Q: Which surface of the target does this nanobody cover? The target is a DUF2835 domain-containing protein from Alteromonadales.

Target sequence: MQTEFYINLSYQQMLPYYQGSLQHVEVRDRLGRVLHIHARHFRSYFSPSGIQGLFRIQLSENGEFLSLQRISS

Starting nanobody: QVQLQESGGGLVQAGGSLKLSCTASGLTFSSYAMGWFRQIARKKREFVASISGGGGSTNYLDSVKGRFIISRDDAKNTLYLQMNSLKPEDTAVYYCAAARDVLFTDWGKGIEYWGQGTQVTVSS

Modelled complex:
């Protein structure tokens, strides 16, 4: 299954996730559902500008994490 | 072997309070986002509350906001749900849920582990 959500974190807002003091990024998708996504899945998107974009997450039918991709900035 | 075990359910009159506990074993508890879900017979499980790994973020079903409080004690590997101002419509089996990578609020999608459930019955 999949869903999509926007992220707009400044560099300062991103730092606790990069440093590990916050473990899950909280996001809300288009249907109003809240997701807690482990910050490790955003590591390739950490930048000096923070993290921005529309992201797509995919899970297996058993709820296992499959992928997280930025699909637009 | 990961196990989640709920306790604290029971019969209570409307307006009363209960505190549910969920003790976890076989996992690094602080790494997990945790949640409470409930199920009325023959219906899908519905989201009640969630709390991020390490704390910091909580979320609630709109109908329980202000009445229910989720918390965690990572030293005891225990998740709690304080349930105040209980109503007959809160009658359900309550399940503890754990997810490391993703926890969805929609019908328990993304959940890696479920508890066995504890019955809460609220009489009028």
């Amino acid at each position: 299954m999949q869903t999509e959500f926007y992220i707009n974190l400044s560099y300062q807002q991103m730092l606790p996730y990069y440093q590990g003091s916050l473990q899950h990024v909280e996001v809300r998708d288009r249907l109003g559902r809240v997701l807690h996504i482990h910050a490790r899945h955003f590591r390739s998107y950490f930048s000096p500008s923070g993290i921005q974009g529309l992201f797509r997450i995919q899970l297996s039918e058993n709820g296992e994490f499959l992928s997280l991709q930025r699909i637009s900035s | 072997q990961v196990q989640l075990q709920e306790s604290g359910g029971g019969l209570v009159q409307a307006g009363g309070s209960l505190k549910l506990s969920c003790t976890a074993s076989g996992l690094t508890f602080s790494s997990y986002a945790m949640g409470w879900f409930r199920q009325i017979a023959r219906k899908k499980r519905e989201f009640v509350a969630s709390i991020s790994g390490g704390g910091g973020s909580t979320n609630y079903l709109d109908s329980v906001k202000g009445r229910f409080i989720i918390s965690r004690d990572d030293a005891k590997n225990t998740l709690y749900l304080q349930m105040n101002s209980l109503k007959p419509e809160d009658t359900a089996v309550y399940y503890c849920a754990a997810a490391r990578d993703v926890l969805f609020t929609d019908w328990g999608k993304g959940i890696e582990y479920w508890g066995q459930g504890t019955q809460v019955t609220v009489s009028s």

A: Mainly the target's strand from Arg33 to His38, which pairs with the binder's CDR3 backbone, plus nearby His24, Arg40, Leu59 and Phe65. Numbering is sequential along each chain, not by an antibody scheme. All structures and binding changes here come from computer prediction, not laboratory measurement.

Q: Taking this nanobody as the template, what does p.Asp101Trp/p.Phe104Ile/p.Lys109Pro do?

A: Predicted binding is weaker, and no reliable pose emerges. In the template, Asp101 forms a salt bridge with the target's Arg40, while Phe104 and Lys109 rest against its Met1. Tryptophan cannot supply that charge, but the three substitutions cannot be judged separately.

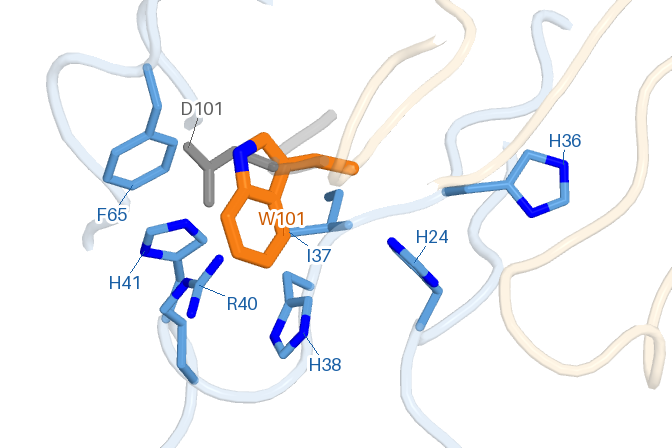
Binder p.Asp101Trp, overlaid on the template's pose near target His38, Arg40 and His41, with the old side chain gray, the new one orange and target residues blue. Only one of the repeated predictions is pictured each time, with dashes for its possible hydrogen bonds; the text follows the consensus of the predictions, so the two can differ.

Q: What about p.Ser31Arg/p.Thr105Gly?

A: The calculation disfavors it and leaves the placement uncertain. Ser31 in CDR1 only grazes the target, whereas Thr105 packs and hydrogen-bonds with target Val34. Glycine may loosen that strand pairing, or arginine may crowd the edge.

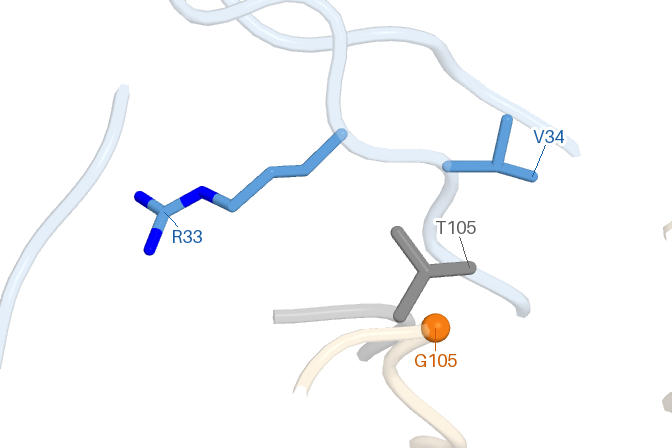
Binder p.Thr105Gly beside target Arg33 and Val34.

Q: And p.Ser52Tyr/p.Leu103Gln/p.Phe104Ile?

A: This variant has weaker predicted binding, without a dependable pose. The template's Leu103 lies against target His36, and its Phe104 against target Met1, Leu35 and Leu59. Polar glutamine and smaller isoleucine may fit less well, although the bulk added at CDR2 position 52 could also matter.

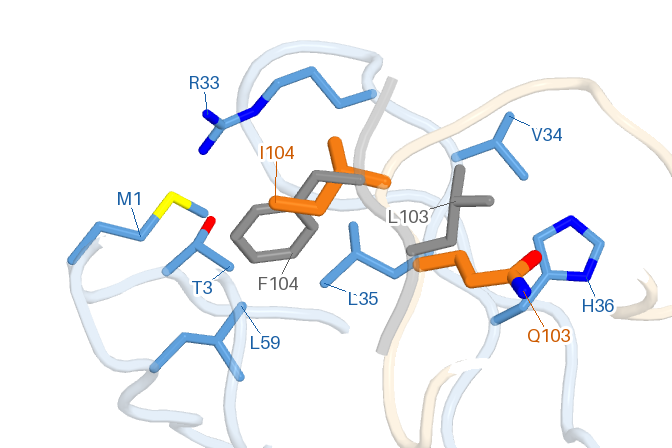
Binder p.Phe104Ile/p.Leu103Gln near target Leu35, His36 and Leu59.

Q: How does p.Ser52Gln/p.Leu103Tyr/p.Thr105Arg fare?

A: Predicted binding is stronger, so it becomes the template. Where serine hardly reached, Gln52 hydrogen-bonds to the target backbone at Gln23 and His24. Tyr103 keeps its backbone pairing and adds packing on target His24 and a hydrogen bond to His36. Arg105 forms a salt bridge with target Glu26, though it also approaches positive Arg28. Together, these longer side chains apparently outweigh contacts lost by the binder's Ala33, Ser50 and Gly53.

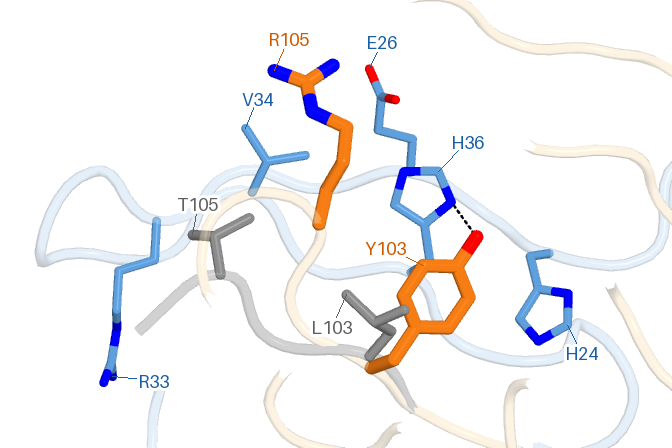
Binder p.Leu103Tyr/p.Thr105Arg with target His24, Glu26, Val34 and His36.

Q: What happens with p.Gly56Tyr/p.Ile111Tyr?

A: The calculation strongly favors it, and both substitutions are carried forward. The contacts do not explain why: neither tyrosine touches the target consistently, and the binder's Gln52 loses its packing on target Gln23. An effect on the shapes of CDR2 and CDR3 is possible.

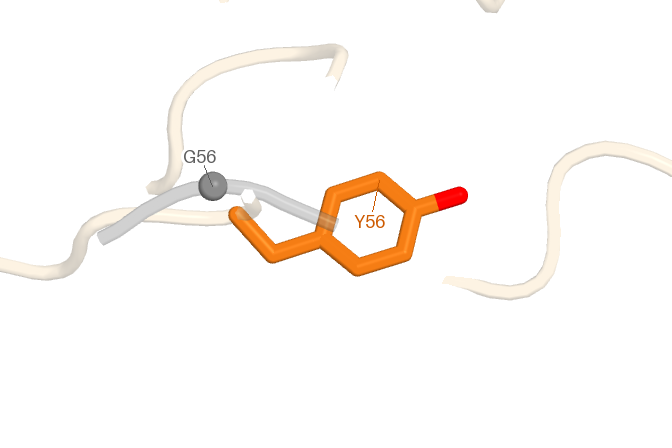
Binder p.Gly56Tyr, with the earlier binder overlaid on the new pose and no target residue close enough to draw.

Q: What does p.Tyr103Ser do by itself?

A: Predicted binding is much weaker, and the pose becomes unreliable. Tyr103 packs against the target's His24 and His36. Serine retains a hydroxyl but lacks the ring and the reach, suggesting that this site needs a sizeable packing surface.

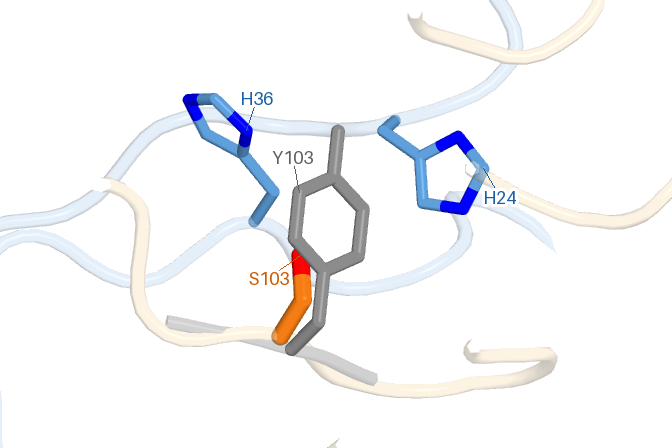
Binder p.Tyr103Ser beside target His24 and His36.

Q: And p.Tyr103Leu/p.Phe104Leu/p.Arg105Lys?

A: It is heavily disfavored by the calculation, with no trustworthy placement. The template uses these positions to grip target Arg33 through His36. Lysine preserves the charge and leucine served at 103 originally, but losing both rings together may leave too little packing.

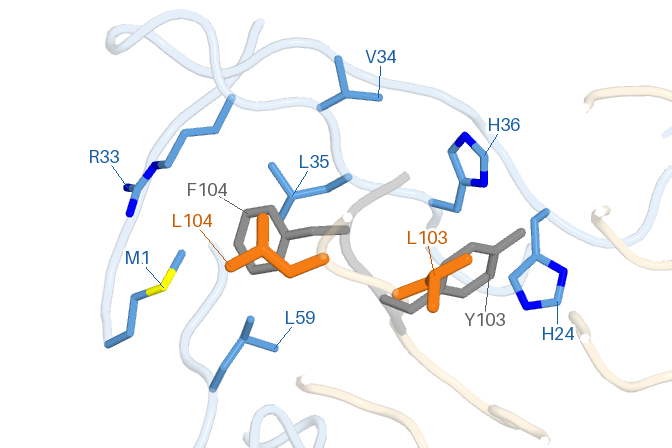
Binder p.Phe104Leu/p.Tyr103Leu near target His24, Leu35 and His36.

Q: What about p.Ala33Gln in CDR1?

A: Much weaker binding is predicted, and the binder has no settled pose. Its Ala33 just brushes target His24, so there may be no room for a longer side chain.

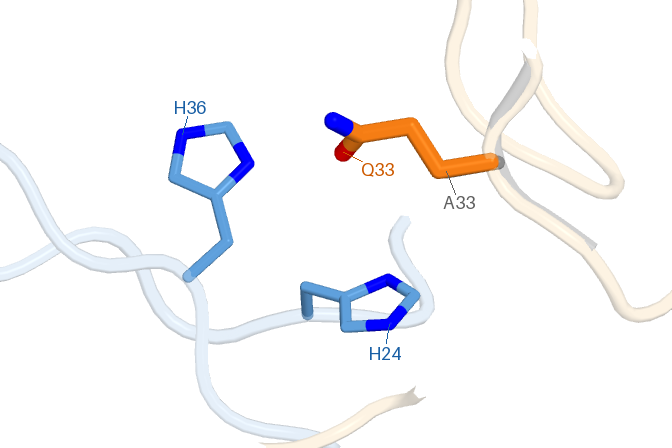
Binder p.Ala33Gln, overlaid on the template's pose near target His24 and His36.

Q: How does p.Ser57Asp/p.Phe104Val/p.Asp106Glu compare?

A: The calculation strongly disfavors it and cannot place it reliably. The template's Ser57 and Asp106 make little or no contact, while its Phe104 lies against target Met1, Arg33 and Leu35. Shrinking that ring to valine is a plausible cause, as is the new charge at 57.

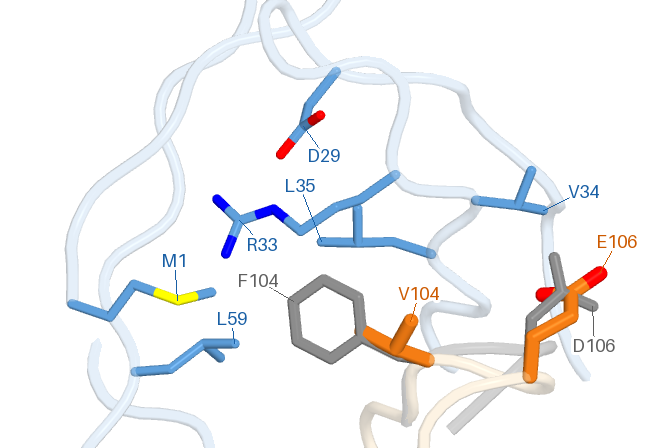
Binder p.Phe104Val/p.Asp106Glu near target Met1, Arg33 and Leu35.

Q: What is the effect of p.Val102His?

A: Predicted binding is far weaker. Val102 sits among the target's hydrophobic Ile37, Ile57, Leu59 and Phe65. Histidine keeps much of that packing and adds a hydrogen bond to the backbone of target Gly63, but a larger, polar ring probably suits this oily patch poorly.

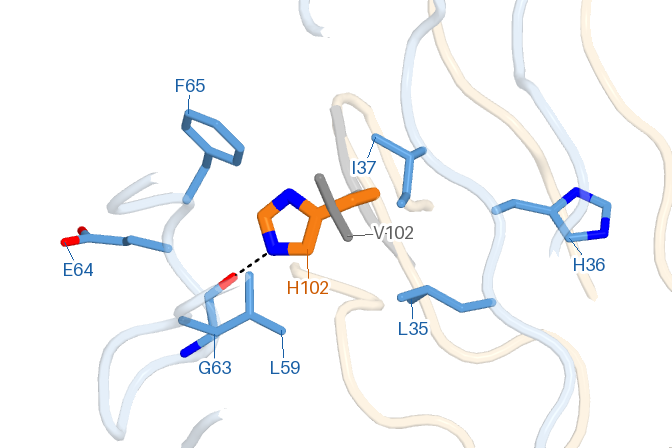
Binder p.Val102His among target Ile37, Leu59, Gly63 and Phe65.

Q: And p.Ser30Asn/p.Phe104His?

A: The variant is disfavored by the calculation. Asn30 preserves the backbone hydrogen bond to target Gln23, but His104 keeps only Leu35 of phenylalanine's target partners. Neighboring contacts go too, including the bond from binder Tyr103 to target His36. The more polar ring is the likelier culprit.

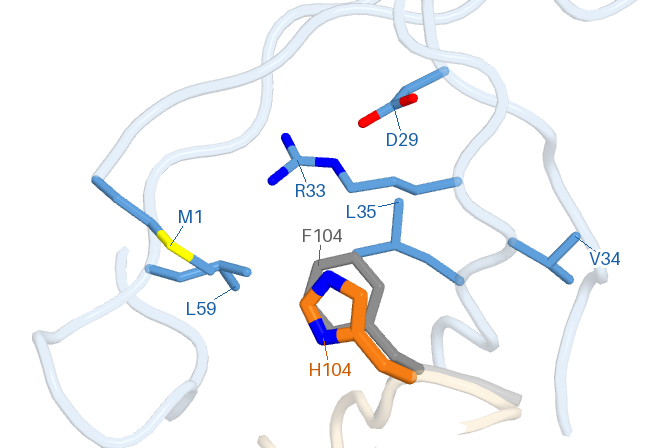
Binder p.Phe104His near target Met1, Arg33 and Leu35.

Q: What does p.Gly110Lys do?

A: Predicted binding becomes much weaker. Gly110 has no persistent target contact in the template, and lysine only skims target Gln23 and His24. The pose shifts, and binder Ser30 loses its hydrogen bond. Glycine may permit a CDR3 shape that lysine disturbs.

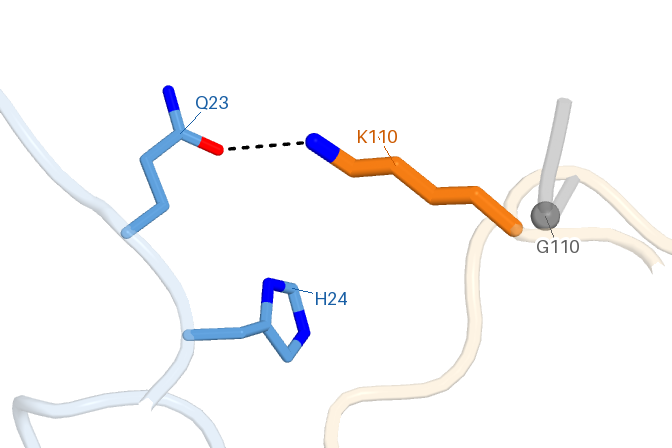
Binder p.Gly110Lys near target Gln23 and His24, with the earlier binder overlaid on the new pose.

Q: What about p.Ser30Val/p.Tyr32Lys?

A: Predicted binding is essentially unchanged, and the template stays. Both CDR1 positions loosen their hold on target Gln23, while binder Arg100 gains a salt bridge with target Glu64. The changes may offset each other, or this edge may matter little.

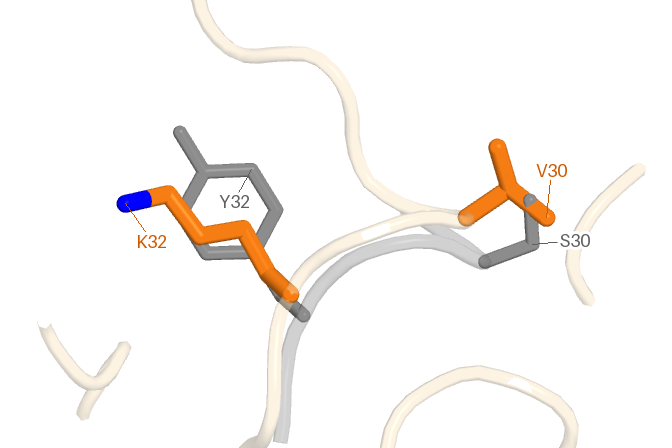
Binder p.Ser30Val/p.Tyr32Lys, with no target residue close enough to draw.

Q: How does p.Trp107Met fare?

A: The calculation favors it, making it the new template. Tryptophan packs on target Arg33, whereas methionine makes no lasting contact. Binder Asp101 gains packing on target Phe65, and binder Val102 loses target Ile37 and Ile57. These contacts give no clear explanation, though CDR3 may settle differently without the bulky ring.

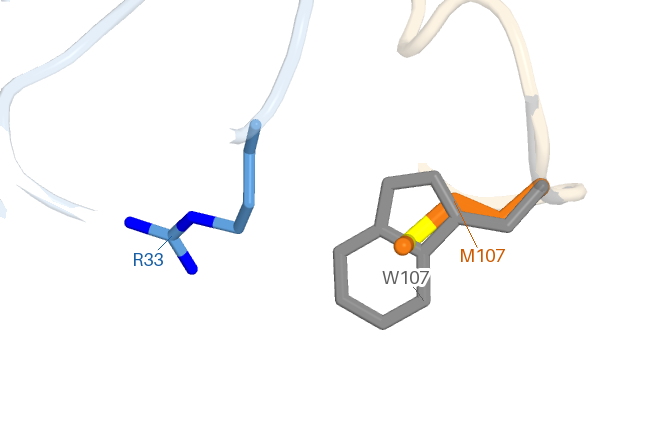
Binder p.Trp107Met beside target Arg33.

Q: And p.Arg105Gln?

A: Predicted binding is about level, so arginine is retained. Glutamine gives up the salt bridge with target Glu26 but avoids the like charge of Arg28, hydrogen-bonds to His36 and still pairs with Val34. The salt bridge therefore seems dispensable.

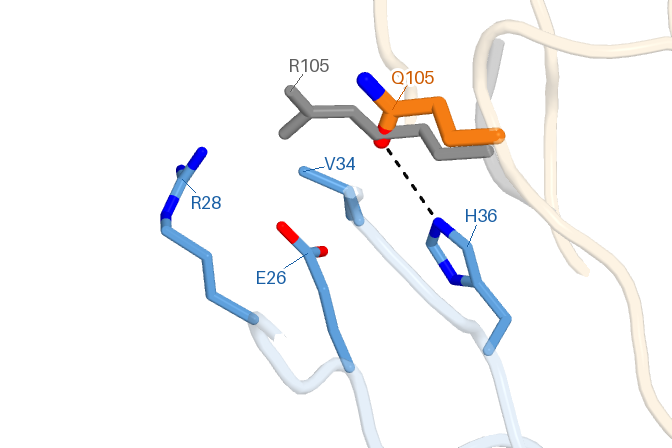
Binder p.Arg105Gln with target Glu26, Arg28, Val34 and His36.

Q: What happens with p.Ser57Asp/p.Arg100Pro?

A: Far weaker binding is predicted. Asp57 brings a negative charge near target Glu26. Proline removes Arg100's like-charge approach to target Arg40, but trades a backbone hydrogen bond with His24 for one with Arg40. Repulsion at 57 or a stiffened CDR3 could be responsible.

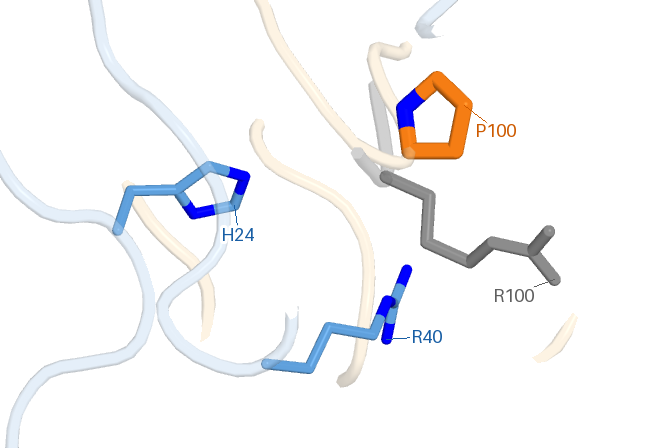
Binder p.Arg100Pro near target His24 and Arg40.

Q: Which design is best overall?

A: The one carrying p.Ser52Gln/p.Gly56Tyr/p.Leu103Tyr/p.Thr105Arg/p.Trp107Met/p.Ile111Tyr. Its predicted binding is much stronger than the starting nanobody's, and its modelled interface is confident, with binder Tyr56 now resting on target Ser21.

Final sequence: QVQLQESGGGLVQAGGSLKLSCTASGLTFSSYAMGWFRQIARKKREFVASIQGGGYSTNYLDSVKGRFIISRDDAKNTLYLQMNSLKPEDTAVYYCAAARDVYFRDMGKGYEYWGQGTQVTVSS

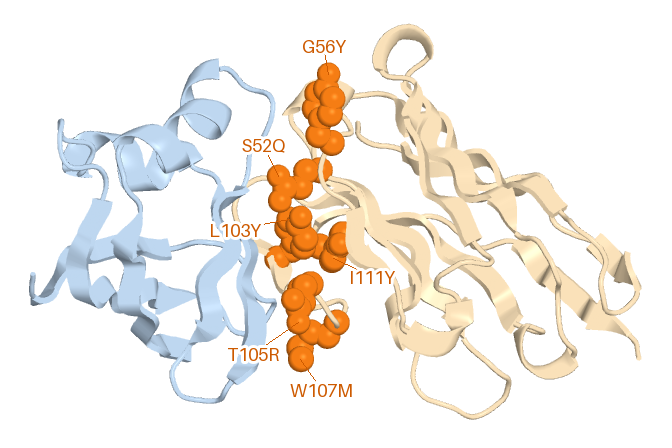
The final complex, with the target pale blue, the binder pale orange and side chains that differ from the start as orange spheres.

Q: So what does this target want from a binder?

A: The predictions favor a CDR3 whose positions 101 to 105 pair with the target's Val34–His38 strand. The preferred side chains are aspartate at 101 facing target Arg40, a compact hydrophobic residue at 102 against target Leu59 and Phe65, tyrosine at 103 on target His24 and His36, and phenylalanine at 104 on target Leu35. Position 105 accepts arginine or glutamine. The support for 101 and 104 comes only from combined substitutions, as does that for glutamine at 52 and tyrosines at 56 and 111.

Away from that stretch, the predictions favor methionine over tryptophan at binder position 107, and keeping Ala33 and Gly110 small. They argue against histidine at 102, serine at 103 and, less certainly, smaller or more polar residues at 104, aspartate at 57 and proline at 100.